# A minibinder at the surface of TraF

Target, conjugal transfer protein TraF from Agrobacterium fabrum (possibly a single domain): LIGGYRVNVTPSEPLGLWRVEKLRRPVQSGDLVFVCPPHNAFFEEAWLRGYLRSGLCPGWFAPLIKSVLALPGQRVEIADRIVIDGHPVSASTVSATDSEGRAIAPFAGGVVPPGFLFLHSSFASSYDSRYFGPIPDSGLLGLARPVFTFDP

Starting minibinder, 76 residues: NLEKLLALLLSDIIKQIEFAIAFFAFAKSEGIDDYSEEIIDKGMEEYIKTEEFKELMERFKEEEEELYRRFGEPFD

Folding the sequences together gives this model.
Amino acid sequence: LIGGYRVNVTPSEPLGLWRVEKLRRPVQSGDLVFVCPPHNAFFEEAWLRGYLRSGLCPGWFAPLIKSVLALPGQRVEIADRIVIDGHPVSASTVSATDSEGRAIAPFAGGVVPPGFLFLHSSFASSYDSRYFGPIPDSGLLGLARPVFTFDP
Amino acid sequence: NLEKLLALLLSDIIKQIEFAIAFFAFAKSEGIDDYSEEIIDKGMEEYIKTEEFKELMERFKEEEEELYRRFGEPFD
């Protein structure tokens, strides 16, 4: 909120104080980022299901903290896990149900479009691009840097 | 579901506000009157060393753990 500092209260990354660092270079695979989800009906449903906290992103969503797993031009396949350009991704198991037993559909797969990012976290119940697919980089706030965090 | 949505709202936005208030009280006590990024960063480096900051973070952690006990840990 202030000077790019934000408290993280959700489990896909360690709880504690984080800082948004402005990018001085193009975003790269492996970057851990703060990103606002786009405001549309898909993410409104995710919010109603409790996958998103409320905050100051468009649509009143909180920003996500996730790693950039794939960049424009890379090919994503989703089966029991994520496969990027033919390489299986560890810690990327796809569930048919959410933590409340409700059905959740995986992303159908495809090439990441220009201006989009494919996001991931190794947290077991991560709500990331394995379900919602690539999202616009227009919501990218910057790199996520831990300042003071509790152990995972 | 309304109770859960309100709890999730209060959990995040309120904590951001509480953190901001606590930091600015610290900054005022240190005579910080310049809000440049560099000065805020240096102030934050000192603030995170204080018992007040650590107690605040422990309280936030406890509150989130209670939220998960009430409503289950969501997809995130």
């Amino acid at each position: 909120l202030i000077g790019g500092y934000r408290v993280n209260v959700t489990p896909s990354e360690p709880l504690g104080l984080w800082r948004v660092e402005k990018l001085r270079r193009p975003v790269q695979s492996g970057d851990l980022v703060f990103v606002c989800p786009p405001h549309n009906a898909f993410f409104e449903e995710a919010w109603l299901r409790g996958y998103l906290r409320s905050g100051l992103c468009p649509g009143w969503f909180a920003p996500l903290i996730k790693s950039v797993l794939a960049l424009p031009g890379q090919r994503v396949e989703i089966a029991d896990r994520i496969v990027i350009d033919g390489h299986p991704v560890s810690a990327s198991t796809v569930s048919a149900t959410d933590s409340e037993g409700r059905a959740i559909a995986p992303f159908a797969g495809g090439v990441v479009p220009p201006g989009f990012l494919f996001l991931h976290s190794s947290f077991a119940s991560s709500y990331d691009s394995r379900y919602f697919g690539p999202i616009p980089d227009s919501g990218l706030l910057g790199l996520a840097r831990p300042v003071f965090t509790f152990d995972p | 579901n309304l109770e859960k949505l309100l709890a999730l709202l209060l959990s995040d936005i309120i904590k951001q506000i509480e953190f901001a208030i606590a930091f600015f009280a610290f900054a005022k006590s240190e005579g910080i009157d310049d809000y440049s990024e560099e000065i805020i960063d240096k102030g934050m480096e000192e603030y995170i060393k204080t018992e007040e900051f650590k107690e605040l973070m422990e309280r936030f952690k406890e509150e989130e753990e209670e939220l998960y006990r009430r409503f289950g840990e969501p997809f995130d």

The site on TraF includes a hydrophobic patch formed by I2, Y5, V7, L17, F148 and F150, met by the binder's three helices. The first helix also runs past target W47, R53 and S54, and the binder's tail lies among target T10, P11, Y51 and Y127. All structures here are computed, and every gain, loss or tie in binding is a prediction rather than a measurement.

## The hydrophobic edge and the tail pocket

The mutant F24->M leaves predicted binding unchanged. Methionine rests against target I2 from the first helix, as phenylalanine does, so this contact appears not to need a ring. The starting design remains the running best.

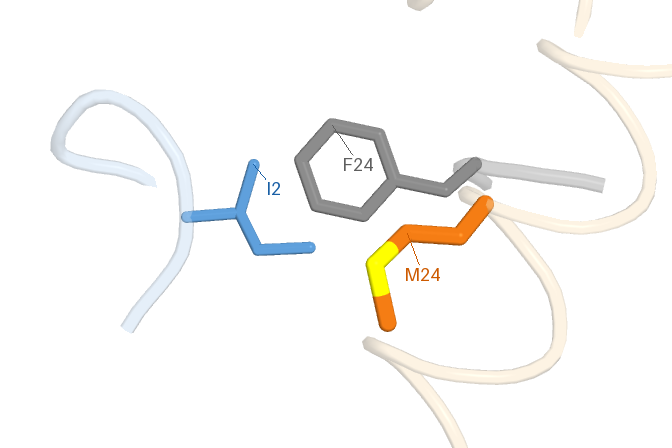
F24->M beside target I2, with the old side chain gray, the new one orange and the target blue. Only one of the repeated predictions is pictured each time, with dashes for its possible hydrogen bonds; the discussion ignores those that don't recur across predictions.

In the tail, F75->W brings neither a predicted gain nor a loss, and is not kept. Both rings lie among target Y51, D98, S99, I104, S125 and Y131, with tryptophan exchanging target Y127 for S95. The pocket seems to accept a larger aromatic group without rewarding it.

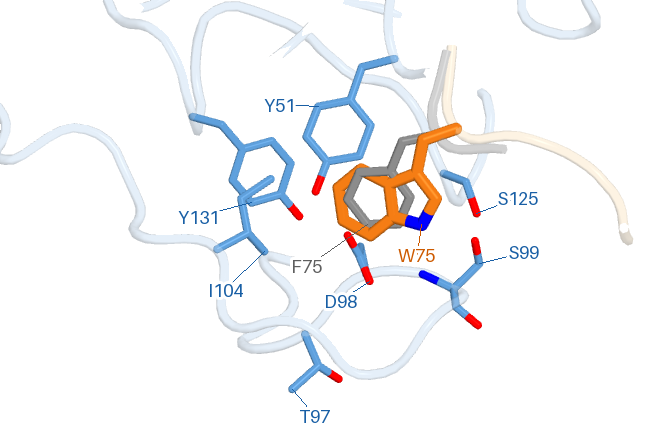
F75->W among target Y51, D98, S99, I104, S125 and Y131.

## Along the first helix

Together, L8->Q and L9->N give a predicted gain and become the running best. The original leucines lean on target R53 and S54, respectively. Binder Q8 only grazes that arginine, while N9 hydrogen-bonds to the serine's backbone and side chain. Nearby, binder D12 adds a salt bridge to target R53. Amides plausibly suit this polar loop better than leucines, though neither replacement can be credited alone.

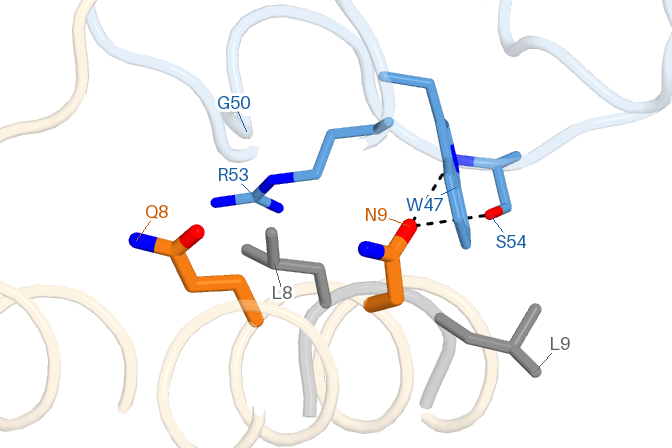
L8->Q and L9->N near target W47, G50, R53 and S54.

Pairing Q16->N with D34->L makes no appreciable predicted difference. The shorter amide at binder position 16 keeps the hydrogen bond to the backbone of target V7 and also touches target R6. Binder position 34, in a loop, has no stable contact in either form. The pair is dropped.

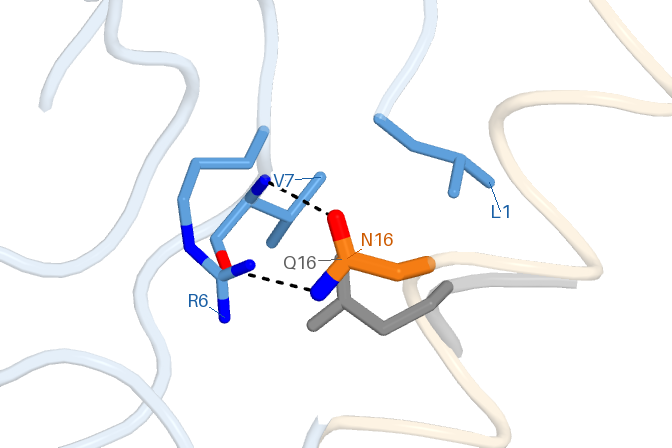
Q16->N beside target L1, R6 and V7.

N9->S ties with the running best in predicted binding, so asparagine stays. Serine retains the hydrogen bond to the side chain of target S54 but loses the one to its backbone. Binder D12 now bonds to that backbone, which may compensate.

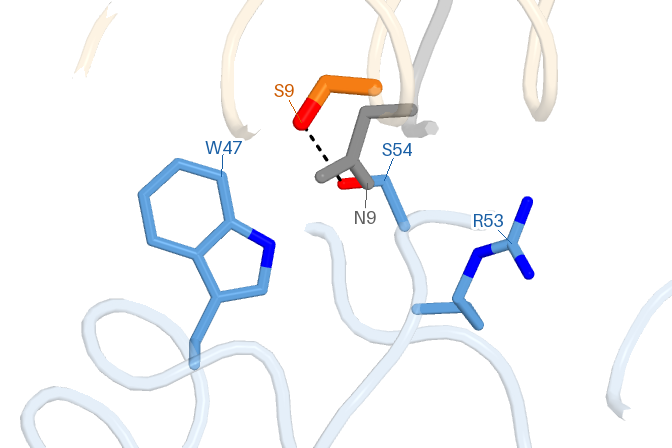
N9->S near target W47, R53 and S54.

The prediction is also flat for K15->A. Lysine only brushes target V9, and alanine makes no lasting contact, so there seems little to lose. Lysine is retained.

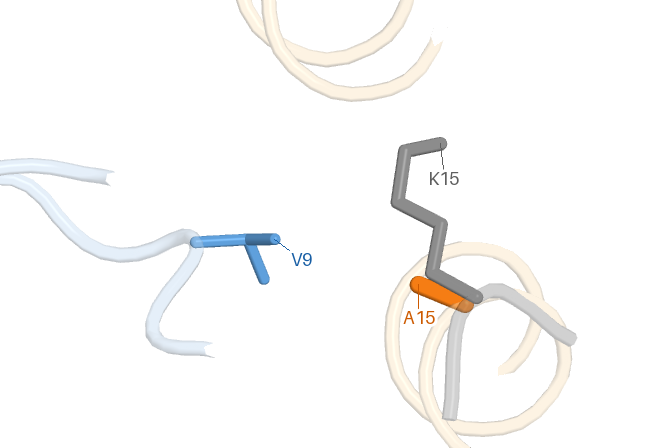
K15->A next to target V9.

## The first helix and the tip of the tail

A slight predicted gain follows from Q16->N, D76->N and A20->D, and all three carry forward. Binder N16 preserves the bond to the backbone of target V7 and reaches target L1, while binder D20 lies against target L1 and I2, as alanine does. At the tail's tip, N76 gives up hydrogen bonds to target T10 and S12 for others to target R53 and the backbones of G50 and Y51. Q16->N is neutral in its earlier pairing, which hints at the other replacements without isolating either.

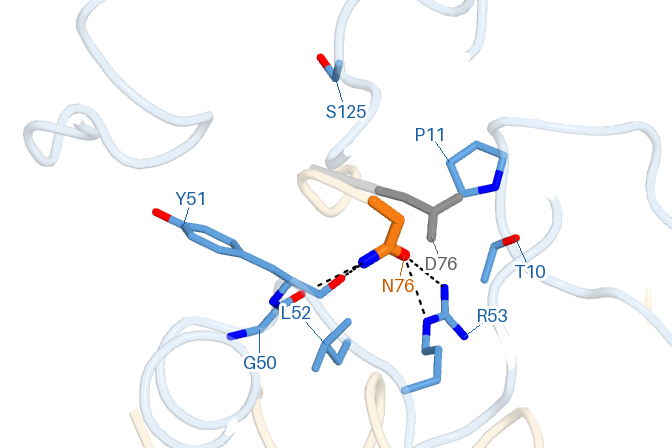
D76->N among target T10, P11, G50, Y51 and R53.

The combination I13->L, D20->E and N76->S is predicted to be neutral and is set aside. Where isoleucine spans target S54, G55 and L56, leucine meets only the last. Glutamate hydrogen-bonds to the backbone of target I2. Serine loses asparagine's side-chain bonds, but its main chain still binds target K66, S125 and Y127, suggesting that the tip is held largely through its backbone.

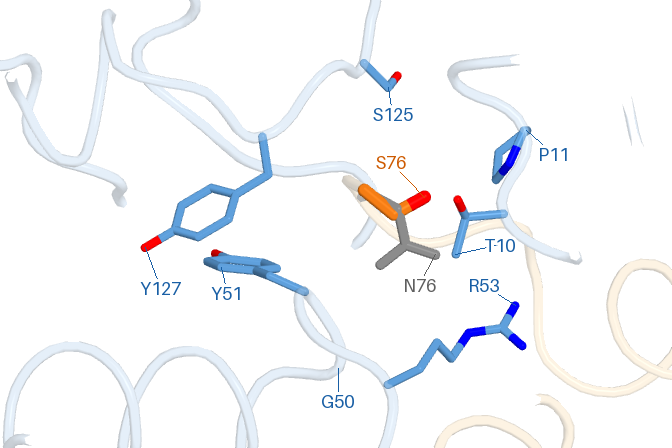
N76->S near target T10, P11, R53, S125 and Y127.

On its own, D12->Q yields a slight predicted gain and joins the running best. Aspartate forms a salt bridge from the first helix to target R6. Glutamine gives this up, keeps contact with target V9 and R53, and adds contact with target N8 and a hydrogen bond to the backbone of V9. A longer, uncharged side chain may fit this stretch better.

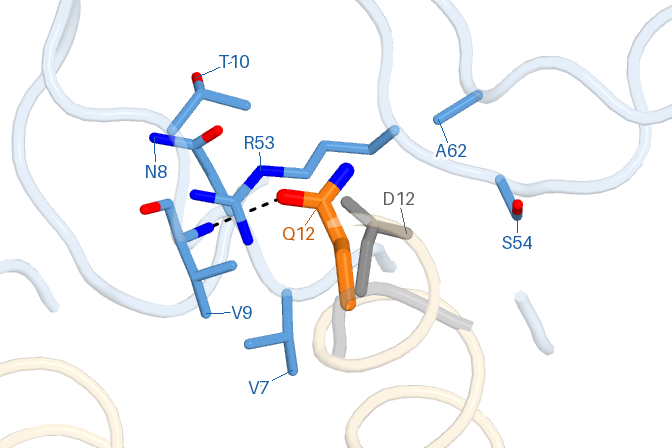
D12->Q among target N8, V9, T10 and R53.

With Q12->M and K61->R, predicted binding holds level, and neither is adopted. Methionine loses the bond to the backbone of target V9 but extends to target T10. On the third helix, arginine keeps lysine's contact with target F150 and adds target L15. Reach and neutrality may matter more at binder position 12 than the hydrogen bond, although the replacements could offset each other.

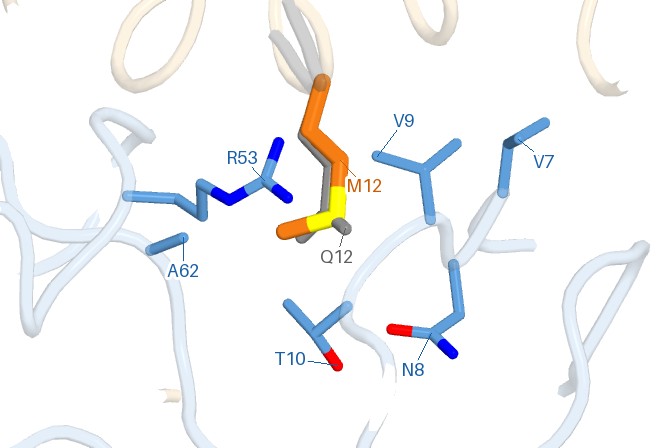
Q12->M among target N8, V9, T10 and R53.

No predicted gain or loss comes of N9->G with D20->E, and the running best stands. Glycine loses asparagine's bonds to the backbones of target W47 and L52 but keeps the main-chain bond to target S54. Glutamate preserves aspartate's contacts and adds a bond to the backbone of target L1. Since serine and glycine are both tolerated at binder position 9, the amide there seems dispensable.

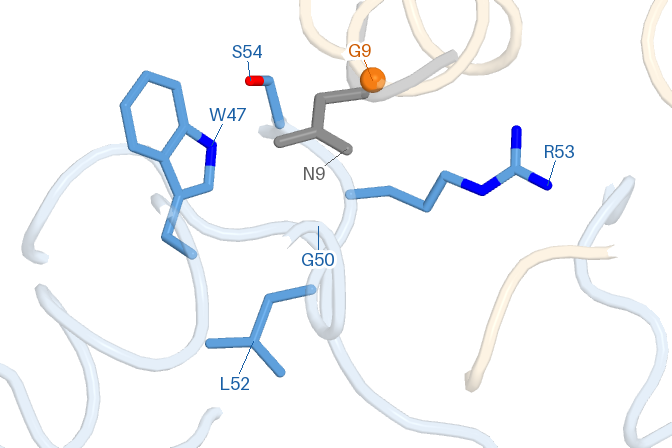
N9->G beside target W47, L52, R53 and S54.

The tail mutant carrying E73->Y and N76->E comes out even in the prediction and is not retained. Tyrosine adds target F123 to the existing contact with target P11. Binder E76 forms a salt bridge with target R53 but loses the bonds to the backbones of target G50 and Y51. Once again, the tip's main-chain bonds persist.

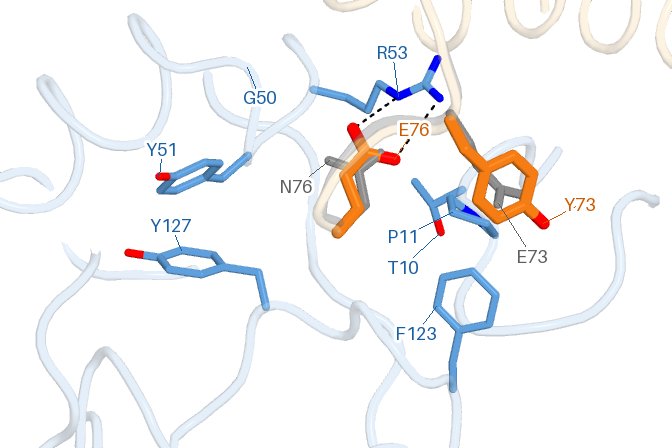
E73->Y and N76->E near target P11, Y51, R53 and F123.

## Around the target's strands

F60->I, on the third helix, preserves predicted binding. Either side chain touches target V7, so a smaller hydrophobic group appears sufficient. Phenylalanine stays.

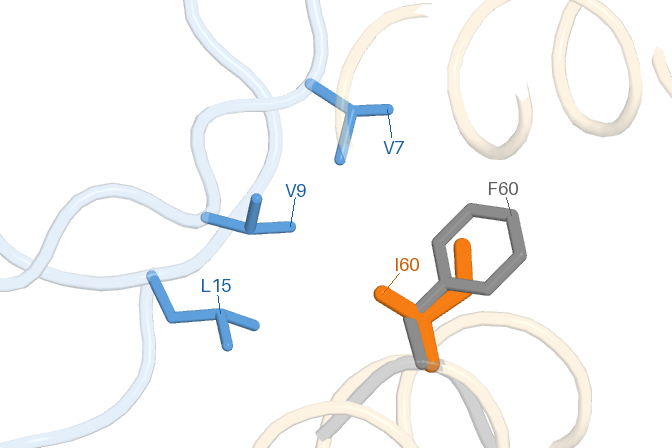
F60->I near target V7, V9 and L15.

On the second helix, E37->W produces no real predicted change and is left behind. The salt bridge to target R19 gives way to packing against target G3, G4 and R19, perhaps an even trade of charge pairing for buried surface.

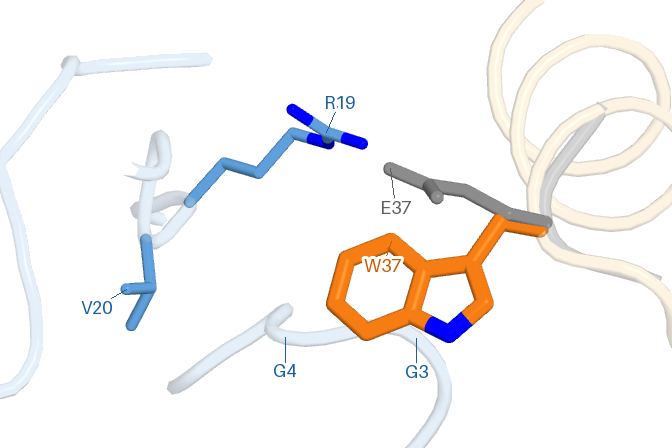
E37->W beside target G3, G4, R19 and V20.

Combining L10->Q, F19->Y and M57->L causes a large predicted loss, and all three are discarded. In the running best, binder L10 skims target S54, binder F19 sits on target V7 and L17, and binder M57 meets target F148 and F150. The mutant cannot be placed reliably on TraF, so its contacts are unknown. A hydroxyl or a branched side chain might disturb the hydrophobic patch, or glutamine might unsettle the binder's fold, but no single cause can be assigned.

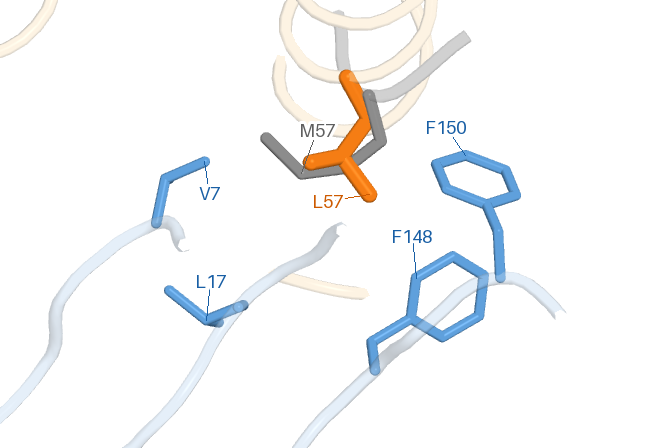
M57->L with target V7, L17, F148 and F150.

For the loop replacement Y35->M, the predicted loss is large, so tyrosine remains. Tyrosine hardly reaches target I2, whereas methionine packs against it, and the hydrogen bonds of binder N9 rearrange elsewhere. These contacts do not explain the loss; tyrosine may support the binder's own structure.

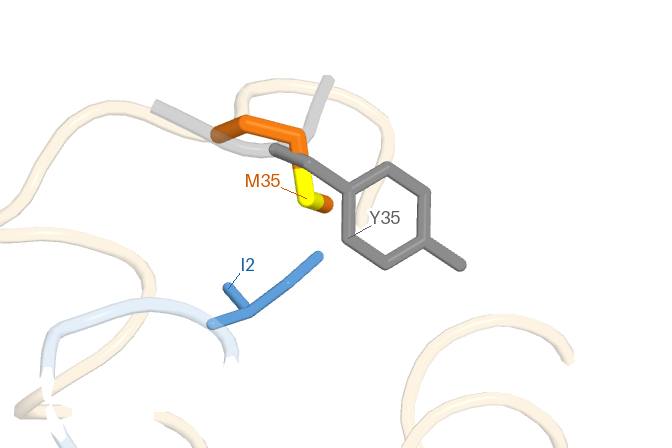
Y35->M beside target I2.

## The interface as a whole

The best design overall carries L8->Q, L9->N, D12->Q, Q16->N, A20->D and D76->N, which together give a large predicted gain over the start.

Final sequence: NLEKLLAQNLSQIIKNIEFDIAFFAFAKSEGIDDYSEEIIDKGMEEYIKTEEFKELMERFKEEEEELYRRFGEPFN

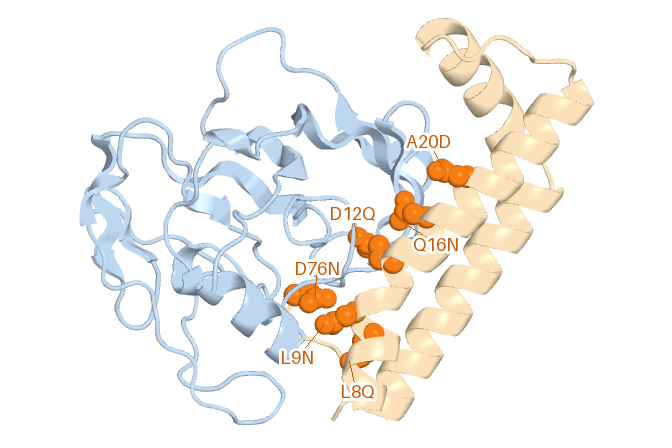
The final complex, with the target pale blue, the binder pale orange and side chains that differ from the start as orange spheres.

Along the first helix, the predictions favor moving away from paired leucines at binder positions 8 and 9, beside target R53 and S54: glutamine serves at 8, and a small polar residue or glycine at 9. They slightly favor a long, uncharged side chain at 12. Either amide at 16 reaches the backbone of target V7, and either acid is accepted at binder position 20. In the tail, phenylalanine or tryptophan at 75 fills the pocket, while 76 accommodates several polar side chains and keeps its main-chain bonds to target K66 and S125.

In the modelled complex, binder F19, M44, F53, M57 and F60 cover the hydrophobic patch, with binder E37 and D41 pairing with target R19 at its edge. The predictions favor keeping that cover nonpolar, avoiding the combination of L10->Q, F19->Y and M57->L, and retaining binder Y35 despite its slight contact with TraF.